Client: What surface does this nanobody cover on its target, an MbcA/ParS/Xre family antitoxin from Burkholderiaceae?

Target: MSKTRGVPLTAGQRKFVAALTQQVERMVIESGDPNGFDAAAWARRWINKPNPALGNRCPYEFFDDADGRARIVQLLAMAQSGAFA

Starting nanobody: QVQLQESGGGLVQPGSSLRLSCAASGFTFSDYSMHWVRQAPGKGPEWVSIIIALIDLTNYATSVKGRFSISRDNPSKTLYLQMNSLRPEDSAVYYCARQRRGFFSSGNPLPGIDYRGQGTQVTVSS

Folding the sequences together gives this model.
Amino acid sequence: MSKTRGVPLTAGQRKFVAALTQQVERMVIESGDPNGFDAAAWARRWINKPNPALGNRCPYEFFDDADGRARIVQLLAMAQSGAFA
Amino acid sequence: QVQLQESGGGLVQPGSSLRLSCAASGFTFSDYSMHWVRQAPGKGPEWVSIIIALIDLTNYATSVKGRFSISRDNPSKTLYLQMNSLRPEDSAVYYCARQRRGFFSSGNPLPGIDYRGQGTQVTVSS
């Protein structure tokens, strides 16, 4: 396993990112044509970018504890329900 | 009051590009997923593209995937559609549309739209 760009992740954190990736895949399938969309690559880029909904912190900064991870799951759920839930 | 104003349409030849803009006001633009929808004469509305709020994930109808690109600029409250390799079947009125918050859809975006603008005409003819 190699490090993600800019952020070394633990095994538990990698499992969490895999779960986020599956949620993103479902969002893409539900919103149209999934052909050619790389949800894993998208998620890796997304966790490394400052996000205004997180006070301009990057999603990976929330991975250290269960409350932080729950906030990230909630953010995706809010985004999904506003589009296709 | 919610306002959406589309611009950038026109008459072009096949293979041309156009960039549509949509100016938004009257709501917190950054909180809403946004769509482009088009309607050709005598046809029902056709969903074209979405950009999902908070995470900026984009998706497209099969008929335009690879040719069209949706984007947004939250500080200026503007939605864009870059249309490349235009075809005669892309001729339509294009509408900027807002996704209703709290809507629960099972794959069809159109029922979740609560506001759209007046539209901008795109005509692609040889």

Consultant: It covers a hydrophobic patch formed by helices, plus the neighbouring loops. Numbering each chain sequentially, the binder's CDR2 residues I52, L54, I55 and L57 lie against target M27, V28, F37, W42, W46, L75, L76, M78 and A79. At the polar edge, binder N59 hydrogen-bonds to target S31, and framework K65 forms a salt bridge with target D33. All structures and binding effects here, however believable, are predictions rather than measurements.

Client: What does I55W do in the binder?

Consultant: Computed binding goes down sharply. Isoleucine nestles among target M27, W42, W46, L76 and A79, whereas the mutant cannot be placed reliably. Tryptophan is probably too bulky for that pocket.

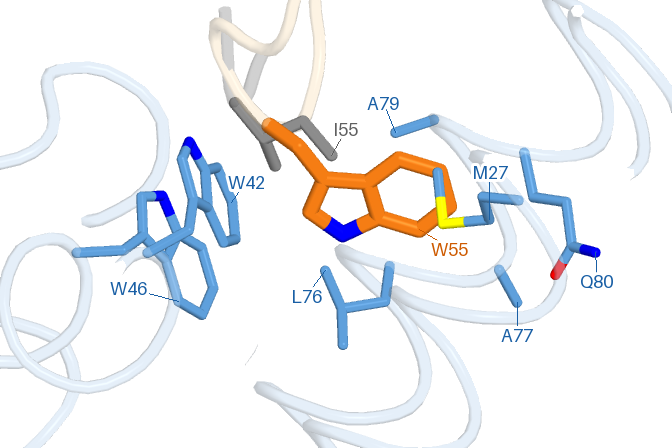
I55W overlaid on the earlier pose, with the old side chain gray, the new one orange and target residues, including W42 and W46, blue. Only one of the repeated predictions is pictured each time, with dashes for its possible hydrogen bonds; the description keeps to bonds found in a majority of the models.

Client: And A53G, also in CDR2?

Consultant: Computed binding goes up, making this the working design. Either residue only grazes target A79, but binder Y32 now meets target F84, binder L57 reaches M27, and the I55 backbone hydrogen-bonds to target W46. Glycine's flexibility may let the loop settle better.

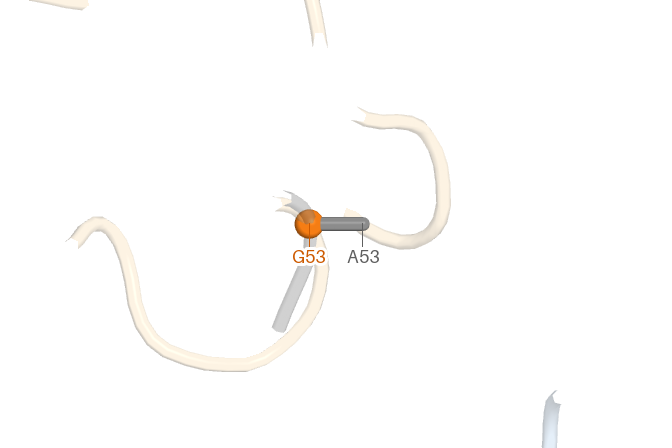
A53G, with no target residue near enough to draw.

Client: What about D31L in CDR1?

Consultant: Computed binding goes down. Leucine touches target F84 as aspartate does, but despite gains elsewhere, binder Y32 loses F84 and binder I55 loses its bond to W46. A greasier side chain beside an aromatic ring is no automatic gain.

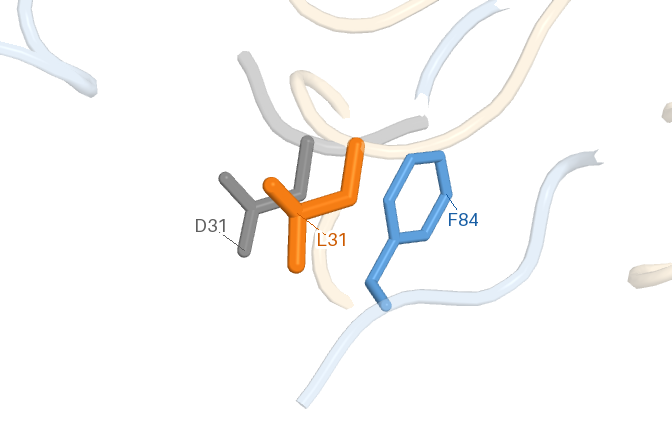
D31L beside target F84.

Client: How does I55M fare?

Consultant: It sends computed binding far down. Isoleucine's contacts with target W42, W46 and their neighbours give way to no dependable pose. Methionine is hydrophobic too, so the pocket seems to need a compact, branched shape.

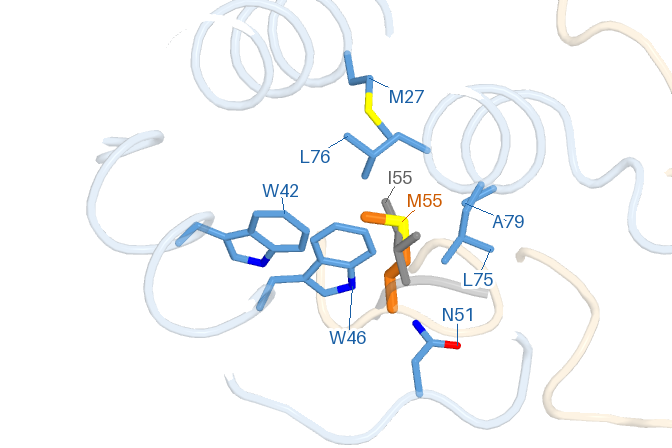
I55M among target M27, W42, W46 and L76.

Client: And P111M in CDR3?

Consultant: Down goes computed binding, although neither residue holds a lasting target contact. Contacts shift elsewhere, with binder Y32 leaving target F84, but nothing direct explains the result.

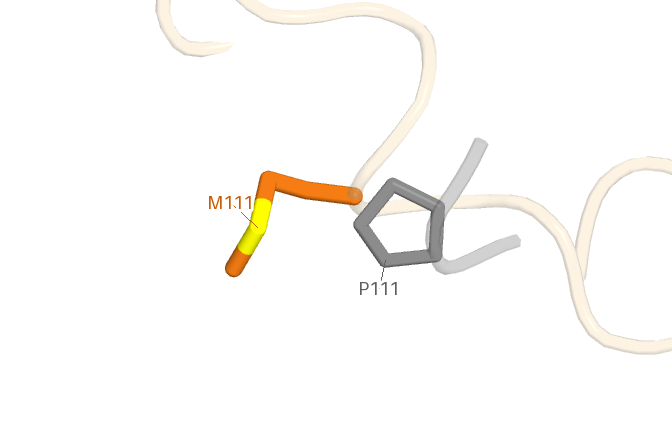
P111M, with no target residue within drawing range.

Client: Suppose CDR2 takes I50Y+L54I+I55P?

Consultant: Computed binding goes down steeply, with no trustworthy pose. In the working design, I50 skims target S31, L54 lies against L75, M78 and A79, and I55 fills its pocket. Proline removes a backbone hydrogen-bond donor and may distort the loop, but the blame cannot be assigned to one substitution.

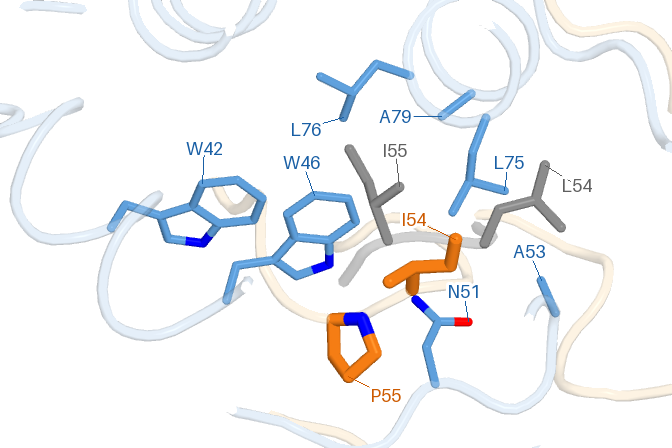
I55P and L54I overlaid on the earlier pose, near target W46, N51 and L75.

Client: What happens with S30D?

Consultant: Computed binding goes down. The CDR1 serine brushes target P52, while aspartate finds no steady partner, and contacts with target F84 and M27 are lost elsewhere. An unpaired charge may suit this edge poorly.

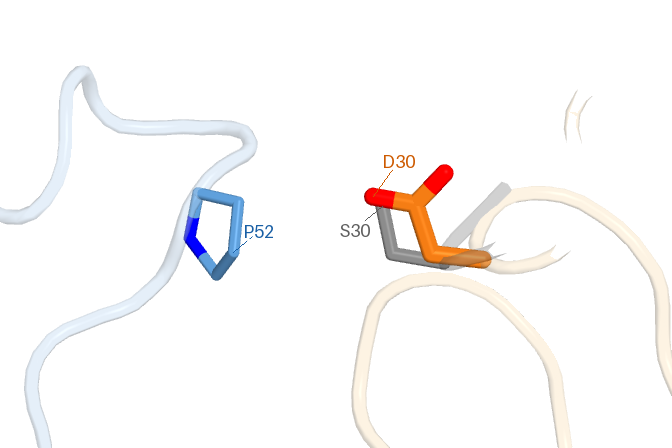
S30D near target P52.

Client: And S30D+D31L+P109R?

Consultant: For this mutant, computed binding also goes down. Binder positions 30 and 31 lose touch with target P52 and F84, and CDR3 position 109 has no stable contact before or after. Binder I55 also loses its bond to W46.

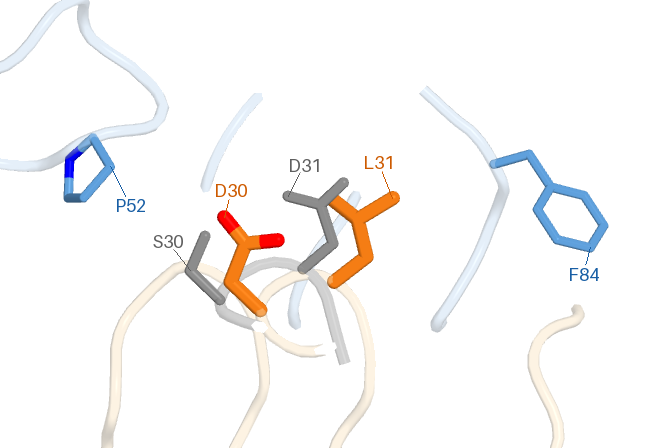
D31L and S30D with target P52 and F84.

Client: What comes of N59Q+F103Q+G107R?

Consultant: Computed binding goes up, and all three join A53G in the working design. Binder Q59 keeps target G32 and D33 but gives up asparagine's bonds to V28 and S31. In CDR3, Q103 bonds backbone to backbone with target S81, which phenylalanine only brushes, and R107 bonds to the target's E30 backbone, where glycine has no steady contact. Binder S106 also engages target S31 and G32. The gain may come from recruiting CDR3, though this mutant cannot apportion credit.

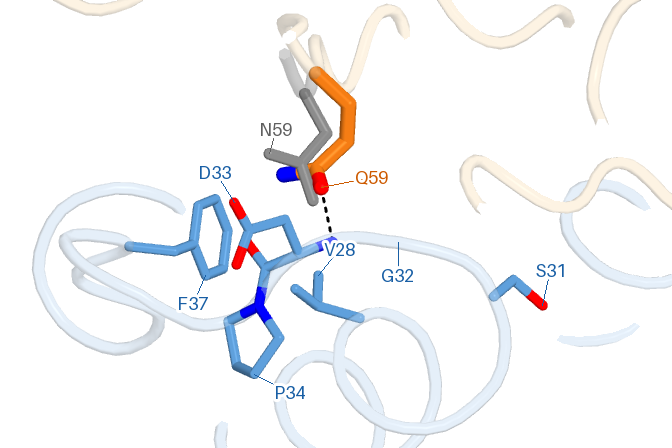
N59Q beside target V28, S31, G32 and D33.

Client: How about R101K?

Consultant: Computed binding stays about level, so R101 remains. Lysine at this CDR3 position rests against target F84 and A85, whereas arginine grazes G82 and F84. Closer contact with the target's tail brings no evident benefit here.

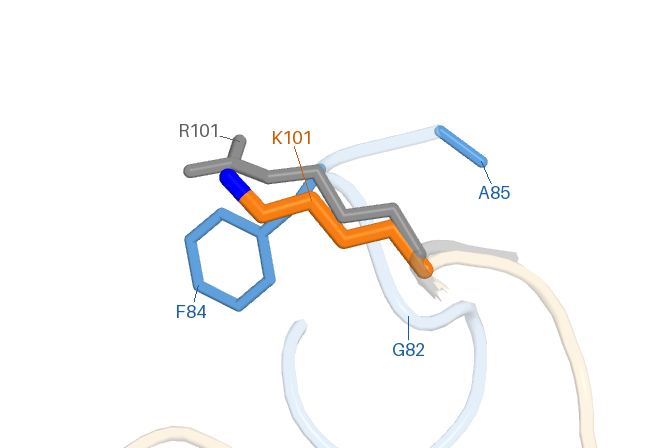
R101K with target G82, F84 and A85.

Client: What if Q59N restores the asparagine?

Consultant: Computed binding goes down. Asparagine recovers its bonds to target V28 and S31, but binder S106 loses bonds to S31 and G32. This isolates a benefit of glutamine in the working design, perhaps because it leaves that stretch of the target available to CDR3.

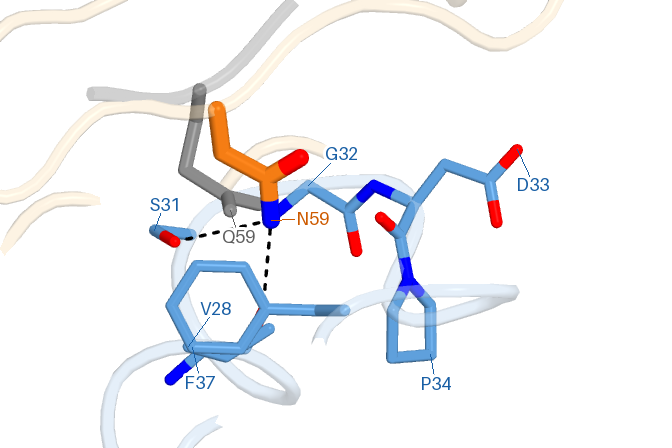
Q59N near target V28, S31, G32 and D33.

Client: And Q59Y?

Consultant: Computed binding goes a long way down. Tyrosine leans on target V28 instead of G32 and D33, the pose shifts, and binder S106 loses G32. The ring probably fits poorly against this loop.

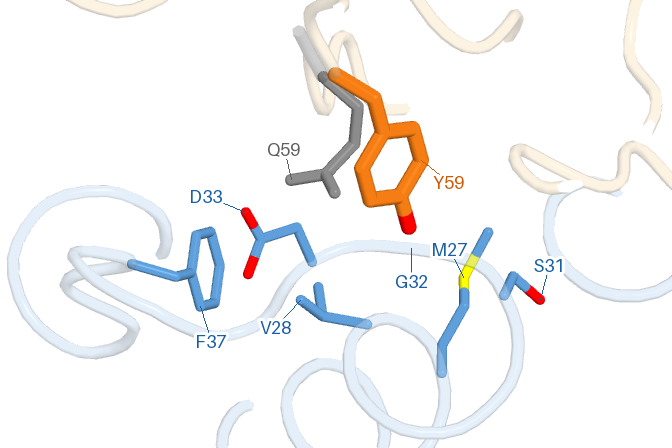
Q59Y with target V28, G32 and D33.

Client: What does S33A+I52V+Q103F give?

Consultant: A large fall in computed binding, and no credible pose. Beforehand, binder S33 has no steady contact, I52 touches target A79, and Q103 bonds to target S81. Shortening I52 might loosen the hydrophobic packing, but the three effects cannot be separated.

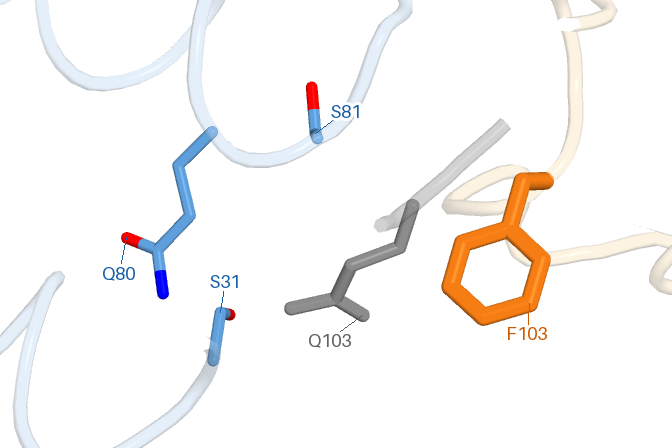
Q103F overlaid on the earlier pose, near target S31, Q80 and S81.

Client: How does I55W behave in the current working design?

Consultant: Again computed binding goes down sharply. Isoleucine sits against target W42, W46, L75, L76 and A79, while the mutant has no reliable placement. The added CDR3 contacts apparently cannot compensate.

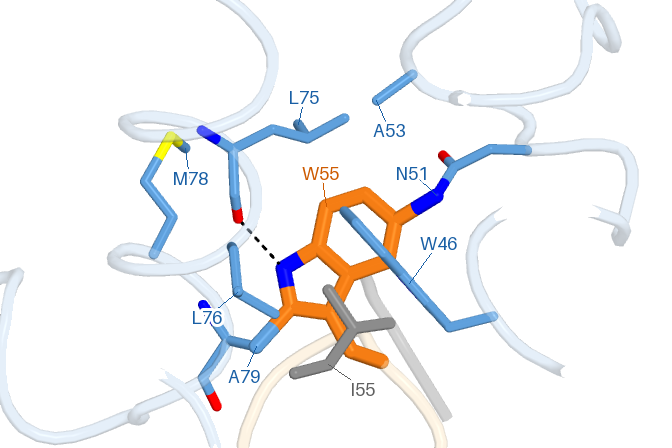
I55W among target W46, L75, L76 and A79.

Client: And S30D+Q59N+F104T?

Consultant: Together they take computed binding down. Binder D30 loses target P52, N59 bonds to V28 and S31 instead of D33, and T104 trades phenylalanine's backbone bond to S31 for glancing contact with E30, Q80 and S81. S30D and Q59N are each unfavorable alone, so the role of F104T is unclear.

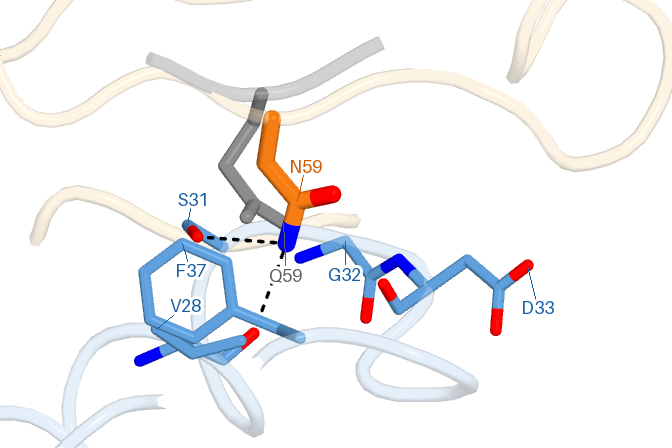
Q59N alongside target V28, S31 and G32.

Client: What about L57T?

Consultant: Computed binding goes down heavily. Leucine covers target V28, F37 and W42, and with threonine no convincing pose emerges. A shorter, polar side chain presumably cannot fill that hydrophobic spot.

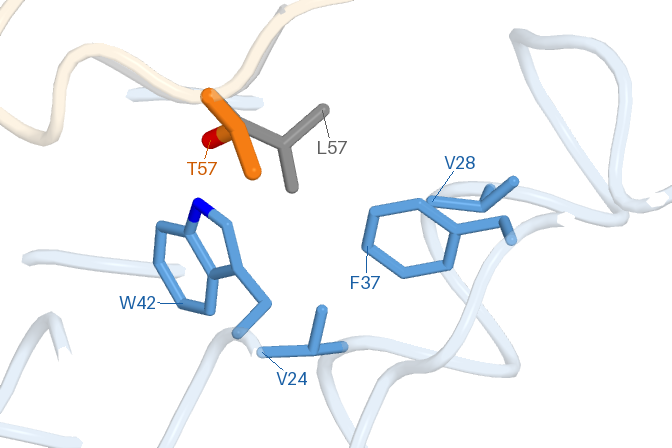
L57T overlaid on the earlier pose, near target V24, V28, F37 and W42.

Client: Which design comes out best overall?

Consultant: The one carrying A53G+N59Q+F103Q+G107R. Its computed binding is far above the start's, with moderate confidence in the predicted interface.

Its sequence: QVQLQESGGGLVQPGSSLRLSCAASGFTFSDYSMHWVRQAPGKGPEWVSIIIGLIDLTQYATSVKGRFSISRDNPSKTLYLQMNSLRPEDSAVYYCARQRRGQFSSRNPLPGIDYRGQGTQVTVSS

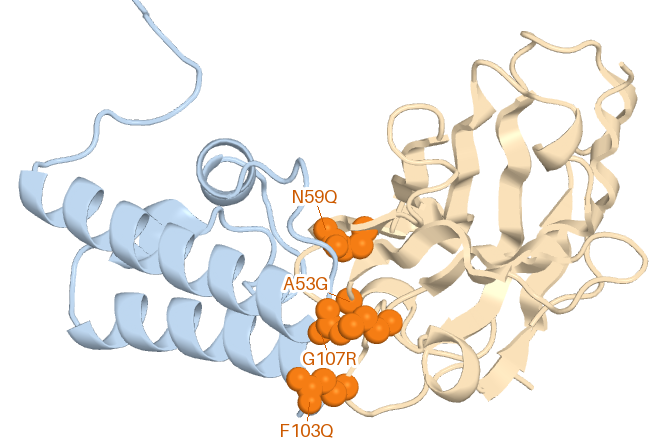
The final complex, with the target pale blue, the binder pale orange and side chains that differ from the start as orange spheres.

Client: So what does this target want from a binder?

Consultant: The predictions favor branched hydrophobic side chains in CDR2 over the helical patch. The evidence is strongest for binder I55 and L57; I52 and L54 also make contact but change only in combinations. Glycine is preferred to alanine at binder position 53.

At the polar edge, they favor glutamine at binder position 59, with K65 paired to target D33 and CDR3 residues Q103, F104, S106 and R107 hydrogen-bonding to target S81 and E30 through G32, largely through backbone atoms.

They argue against tryptophan or methionine at binder position 55, threonine at 57 and tyrosine at 59, and less strongly against aspartate at 30, leucine at 31, methionine at 111 and a return to asparagine at 59.